Engineer: The target is a TfoX N-terminal domain-containing protein: MSTTDSGFADYCCELLASLGPCHAKRMFGGWGISCDGLTVAVIADLGDGDTLWLKASADNRAIYEAEGCKRFVYTAKGEPRGMNYYSAPADAMESPALMRDWAQLAWQAALAARKPPSAKARKKSVPGRPKPV

The starting minibinder is: MLSWSEIEEKLSKHPGYRIILIALADELNMSDEEVYKIVYPNGFDPETAVERMLELLEKKLEQ

Computed backbone of the complex, before any changes:
């Protein structure tokens, strides 16, 4: 854990820069990454070191799964539950060019998650899920 | 009352909830302190904190 502040988060923002300016915000011992005010990724250490988790949508989850990315799963009331966040592919973490397509998927998921006034989050069972695209 | 360092220490023992809390707080445009104020009165329990945050998101979207 080097750097007193934000080295890995800054690097992840550089990897995602094809989306335009990204902002990393420190929270809960990790980082939320947003572009134009919309969350696109989270940095969190789940026991294996800091990992970049990219936002996904119902429409693009299968692309992450075909690549073998891990879906984030948590336990609530003793039941496993999944969120639409996936670990970034290892190759994408080494190359901005390879990250570009993944960043676009995360951006599309962030746009889909932006709520119009008529959305009802409880309509789907996914926690915190915004209206689908 | 727990400091943020103490909260981070407890979250290190429950790492799976960091992603949920970070993502929800960021989507709600809340700081860590604001999130903690909402969930702290029930004691620190990551599952309860996540459930409270999801309820807040649902209520905010229904306004």
């Amino acid at each position: 854990m080097s750097t007193t502040d934000s080295g890995f988060a800054d690097y992840c923002c550089e990897l995602l820069a094809s989306l335009g300016p990204c902002h990393a915000k420190r929270m809960f011992g990790g980082w939320g990454i947003s572009c134009d005010g919309l969350t696109v990724a989270v940095i969190a250490d789940l026991g294996d070191g800091d990992t970049l988790w990219l936002k996904a949508s119902a429409d693009n989850r299968a692309i992450y799964e075909a690549e073998g990315c891990k879906r984030f799963v948590y336990t609530a009331k003793g039941e496993p539950r999944g969120m639409n966040y996936y670990s970034a592919p290892a190759d994408a973490m080494e190359s901005p060019a390879l990250m570009r397509d993944w960043a676009q998927l995360a951006w599309q998921a962030a746009l889909a998650a932006r709520k119009p006034p008529s959305a009802k989050a409880r309509k789907k069972s996914v926690p915190g899920r915004p209206k689908p695209v | 009352m727990l400091s943020w360092s103490e909260i981070e220490e407890k979250l290190s023992k429950h790492p799976g909830y960091r992603i949920i809390l970070i993502a929800l707080a960021d989507e709600l445009n809340m700081s860590d302190e604001e999130v903690y104020k909402i969930v702290y009165p029930n004691g620190f329990d990551p599952e309860t904190a996540v459930e409270r945050m999801l309820e807040l998101l649902e209520k905010k979207l229904e306004q």

Analyst: Every structure and binding outcome here is predicted, and none is measured.

Engineer: What verdict would you give the binder mutations S31T+D32E?

Analyst: Very favourable; predicted binding rises sharply, and this candidate becomes the reference. The start has no reliable placement, but now binder E32, in helix 3, rests against target M27 and F28 and hydrogen-bonds to F28's backbone. Loop residue T31 makes no lasting contact. Glutamate's extra reach may help, though neither mutation is isolated.

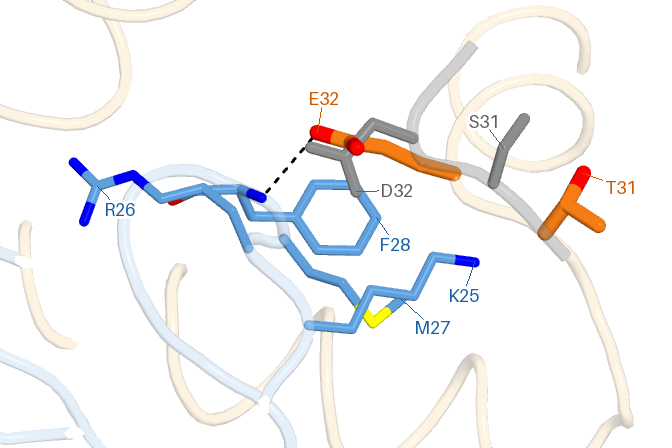
D32E+S31T near target K25, R26, M27 and F28, with old side chains gray, new ones orange and target residues blue. In every panel, a dashed line is a polar contact in that particular model; the discussion ignores those that don't recur across predictions.

Engineer: How would S3G+G16Q change engagement with the target?

Analyst: It strengthens predicted engagement, so both carry forward. Binder position 3, in a loop, has no stable contact, and position 16, in helix 2, only grazes target L46 and F72 before and after. The contacts don't explain the gain.

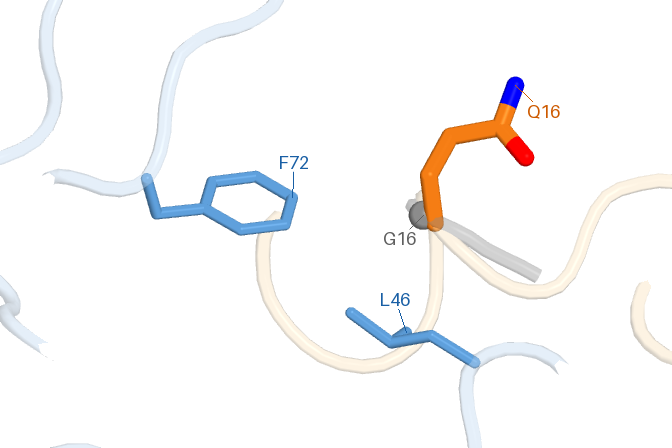
G16Q beside target L46 and F72.

Engineer: Is binding gained or reduced with K37R+L61E?

Analyst: Neither; predicted binding is about the same, and the reference stays. These positions, in helices 3 and 4, make no persistent target contact in either version.

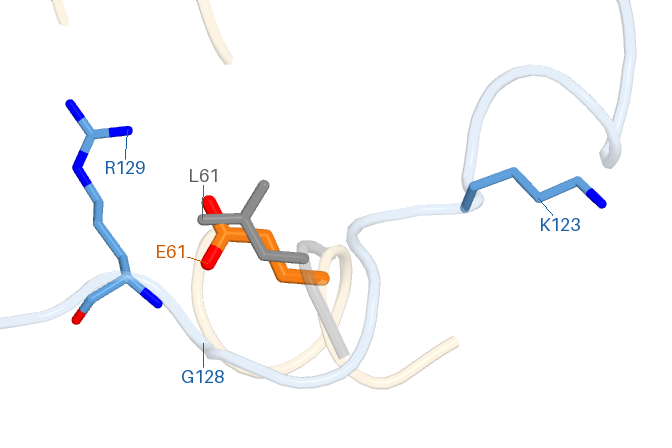
L61E with target K123, G128 and R129.

Engineer: A23D+L61E would impair recognition of the target. True or false?

Analyst: True; predicted recognition suffers, so neither is kept. Binder A23, in helix 2, sits against target M83 and Y85. Aspartate keeps both and hydrogen-bonds to Y85, while binder Q16 gains target F72 and binder I19 loses target V42. Position 61 stays uninvolved. Partly burying a charge probably costs more than the hydrogen bond returns.

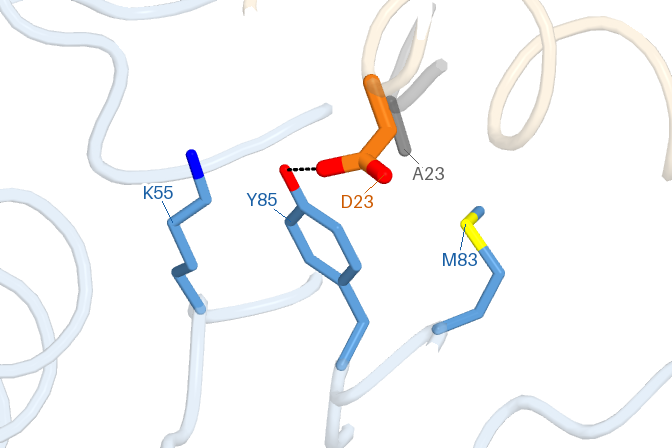
A23D near target K55, M83 and Y85.

Engineer: What is your verdict on Y17F+I20V+I22L+P46L?

Analyst: Favourable; modelled binding goes up, making this the reference. In helix 2, binder F17 gains target Y74, V20 retains target F72, Y74 and M83, and L22 adds target W31 to M27, F28, G30 and V42. Binder position 46 stays off the interface.

Elsewhere, binder Q16 settles against target F72 and Y74, and A25 against target F28. Binder I19 loses target L46, L54 loses target R81, and E55 loses its salt bridge to target K77. A better fit to the aromatic surface may outweigh those losses, but no single mutation can take the credit.

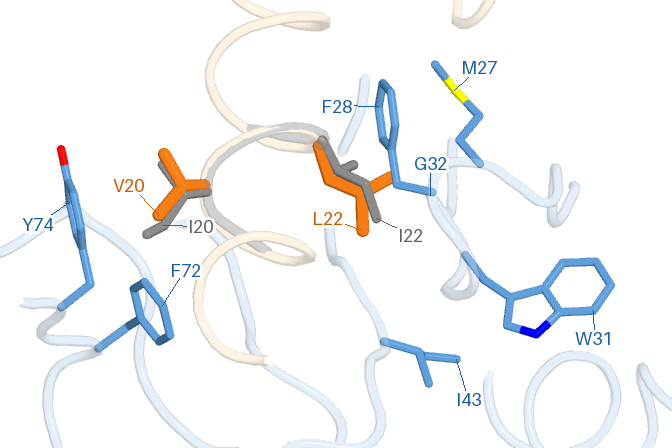
I22L+I20V among target M27, F28, W31, F72 and Y74.

Engineer: What would I19V+A23D do to engagement?

Analyst: It greatly weakens predicted engagement, and the reference stands. Binder I19 lies against target V42, A44, W53 and F72, and A23 against target M83 and Y85, but the candidate cannot be placed reliably. Shrinking one nonpolar side chain while adding charge a helical turn away may undermine that face.

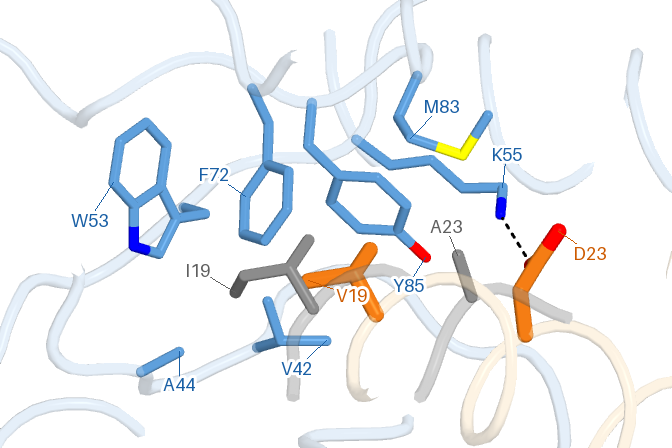
I19V+A23D with target V42, W53, F72, M83 and Y85.

Engineer: Does binding rise or fall with Q16L+I19D+E27W+Q63D?

Analyst: Predicted binding falls steeply, and none is kept. In the reference, binder Q16 touches target F72 and Y74, while E27 and Q63 merely brush target K55 and S118, respectively. The candidate has no dependable bound arrangement. Charge in binder I19's hydrophobic site is a plausible cause, though the other mutations could contribute.

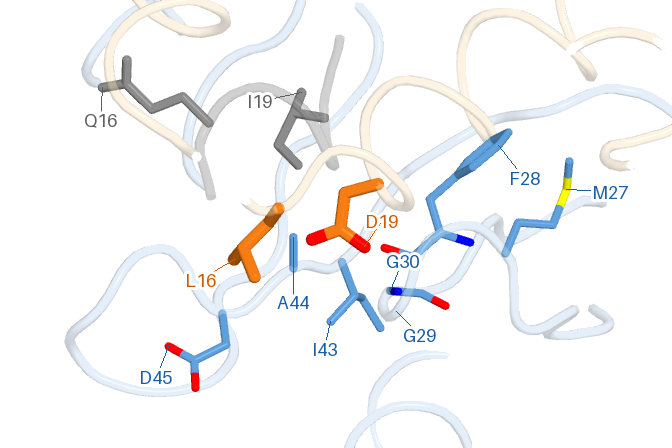
I19D+Q16L overlaid on the earlier design's pose, near target M27, F28, I43 and A44.

Engineer: How about I19V alone: is it true that recognition would suffer?

Analyst: Not true; predicted recognition stays about steady, and the reference keeps I19. Valine, one carbon smaller, retains target F72 but loses V42, A44 and W53. That tolerance suggests A23D, alone or through the pairing, drives the earlier I19V+A23D loss.

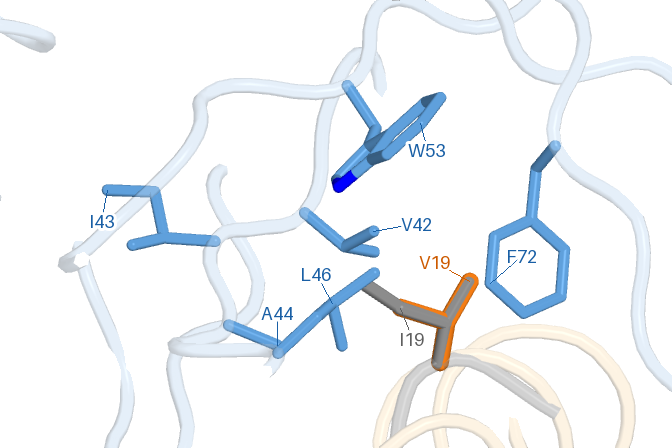
I19V among target V42, A44, L46, W53 and F72.

Engineer: What verdict does P41A get?

Analyst: Favourable; computed binding goes up, and this becomes the reference. Neither proline nor alanine at this helix 3 position holds a target contact, so contacts offer no explanation. Alanine might suit the local helix better.

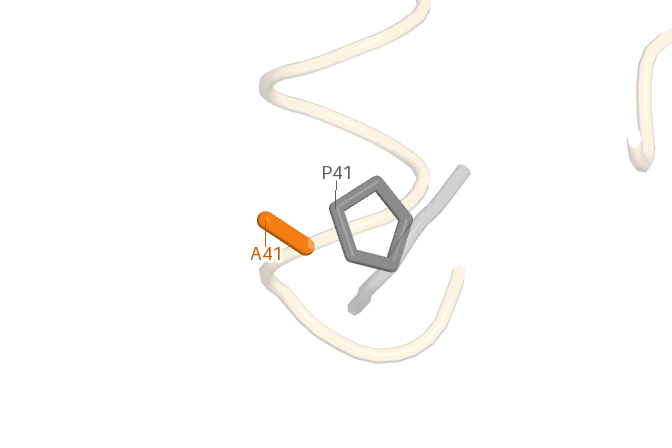
P41A, with no target residue close enough to draw.

Engineer: How would A23D+L61E change engagement on this reference?

Analyst: It weakens modelled engagement, so the pair is dropped. Binder D23 again keeps target M83 and Y85 and adds the hydrogen bond to Y85, while position 61 makes no regular contact. This time binder L24 loses target M83. Aspartate again seems ill-suited to this largely nonpolar patch.

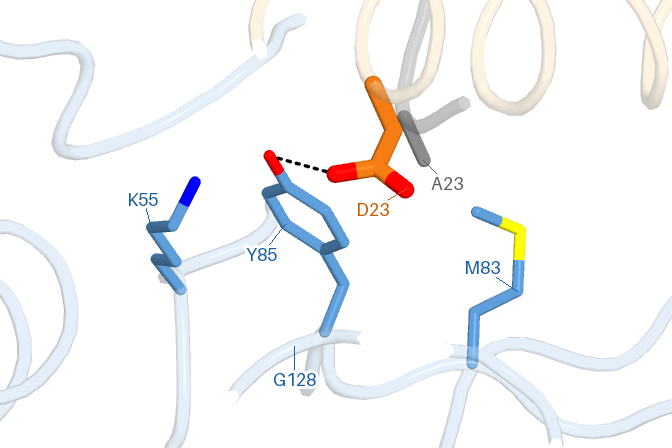
A23D beside target K55, M83 and Y85.

Engineer: Is binding gained or reduced with V20Y+E47N?

Analyst: Greatly reduced in the prediction; the reference stays. Binder Y20 keeps target F72 and Y74 but loses M83. In helix 4, N47 gives up glutamate's contact with target A76 and its hydrogen bond to target K77's backbone. Binder R18 also loses target A44, although L54 gains target Y74 and E58 forms a salt bridge with target R81. Tyrosine may be too bulky, asparagine too short, or both.

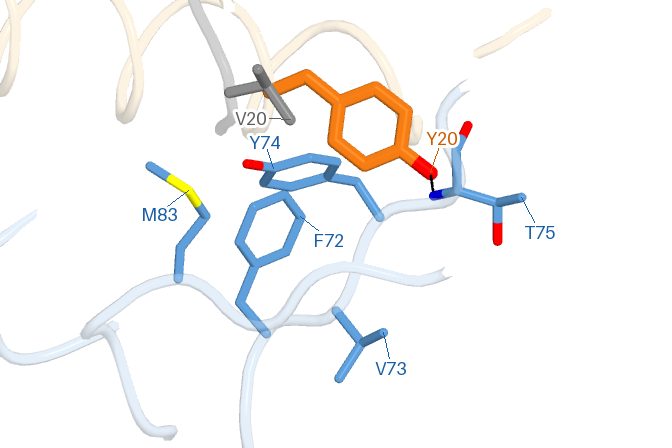
V20Y near target F72, Y74 and M83.

Engineer: On the current reference, I19V+A23D would impair recognition. True or false?

Analyst: True; predicted recognition is impaired, and neither carries forward. This time a bound arrangement persists. Binder V19 holds target V42 and F72 but loses A44, L46 and W53. Binder D23 keeps alanine's partners and hydrogen-bonds to target Y85, while L24 loses target M83. The added bond apparently cannot offset thinner packing and a partly buried charge.

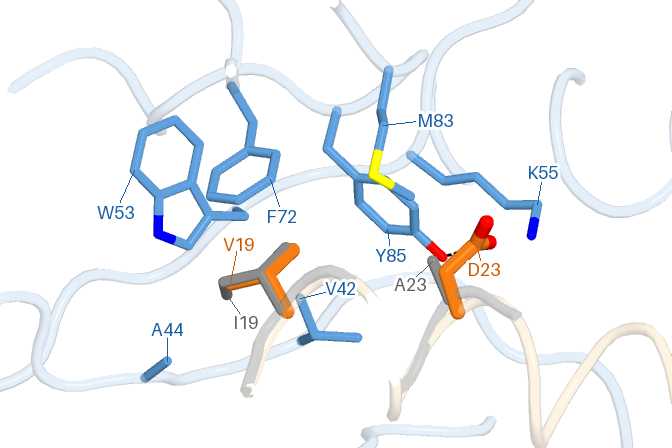
I19V+A23D among target V42, A44, W53, F72, M83 and Y85.

Engineer: How would you judge V20P+L22I+L54E+K59E?

Analyst: Very unfavourable; expected binding drops sharply, and the reference holds. Binder P20 keeps valine's partners, but I22 loses target W31, A23 and L24 lose target M83, and A25 loses target F28. Binder position 54 goes from skimming target Y74 and R81 to a hydrogen bond and a salt bridge with them, respectively; position 59 remains uninvolved. Proline lacks a backbone hydrogen-bond donor and may distort helix 2, though its effect isn't isolated.

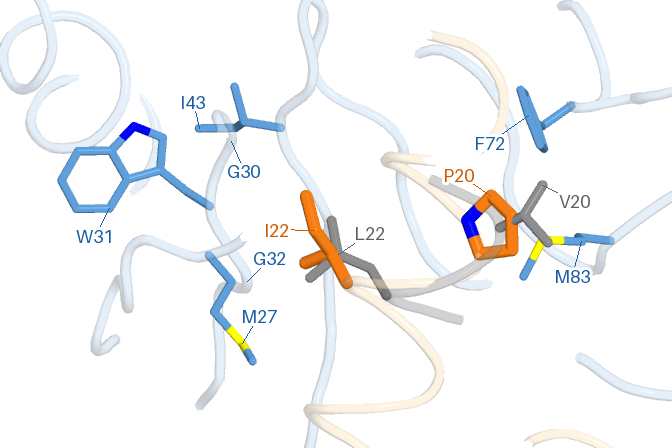
L22I+V20P with target M27, G30, W31, F72 and M83.

Engineer: How would L11I affect engagement?

Analyst: It weakens predicted engagement, so L11 stays. Both side chains reach target F28 from helix 1, but binder F17 loses target Y74. Isoleucine branches closer to the backbone, which may shift how the helices sit together.

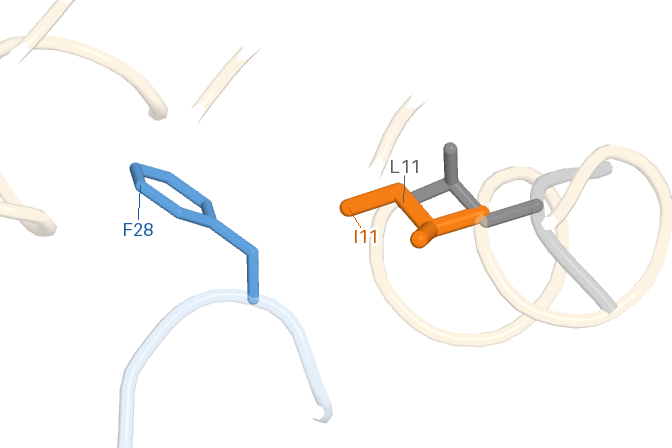
L11I beside target F28.

Engineer: Does E62A raise or lower binding?

Analyst: Neither; computed binding is essentially level, and the reference is unchanged. This helix 4 position has no sustained target contact with either side chain.

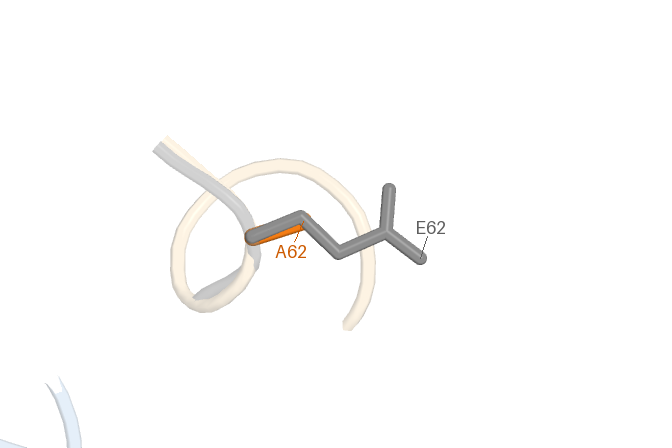
E62A, with no target residue near enough to show.

Engineer: E27R would impair recognition. True or false?

Analyst: False; predicted recognition holds about steady, and E27 stays. This helix 2 glutamate only brushes target K55 and A113, and arginine makes no lasting contact, so charge here seems to matter little.

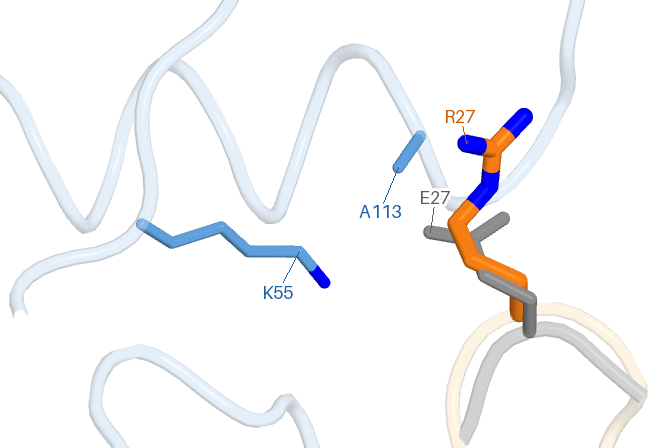
E27R near target K55 and A113.

Engineer: Which design comes out best overall?

Analyst: The one carrying S3G+G16Q+Y17F+I20V+I22L+S31T+D32E+P41A+P46L. It has a confidently modelled interface and is predicted to bind far better than the start.

Its sequence is: MLGWSEIEEKLSKHPQFRIVLLALADELNMTEEEVYKIVYANGFDLETAVERMLELLEKKLEQ

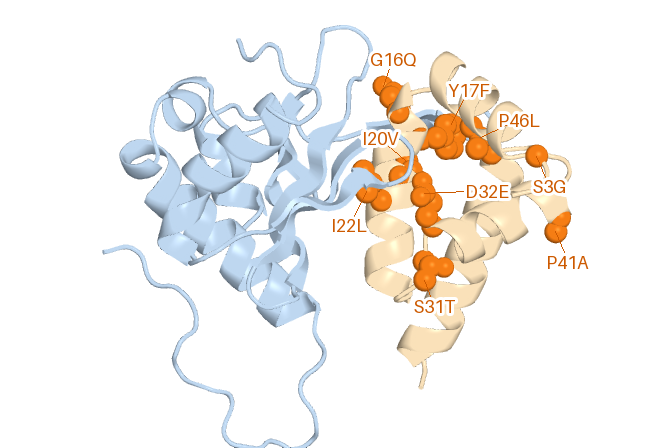
The whole final complex, with the target pale blue, the binder pale orange and side chains that differ from the start as orange spheres.

Engineer: What does this target want from a binder?

Analyst: The predictions favour a largely hydrophobic helix 2. That means an aromatic at binder position 17 against target Y74, isoleucine or valine at 19 toward target V42 and F72, and a compact nonpolar residue at 20 against target F72, Y74 and M83. Leucine at 22 reaches target W31, and alanine at 23 fits beside target M83 and Y85. Binder L11, L21, A25, V35 and Y36 surround target F28.

Polar contacts border this core. Binder R18 and E32 hydrogen-bond to target F28's backbone and E47 to target K77's, while binder D26 and E51 form salt bridges with target K55 and R81, respectively. Away from the interface, alanine is favoured over proline at binder position 41.

The predictions disfavour isoleucine at binder position 11 and, judging only from combined mutations, aspartate at 19 or 23 and tyrosine or proline at 20. They favour preserving the nonpolar packing over adding polar bonds at its expense.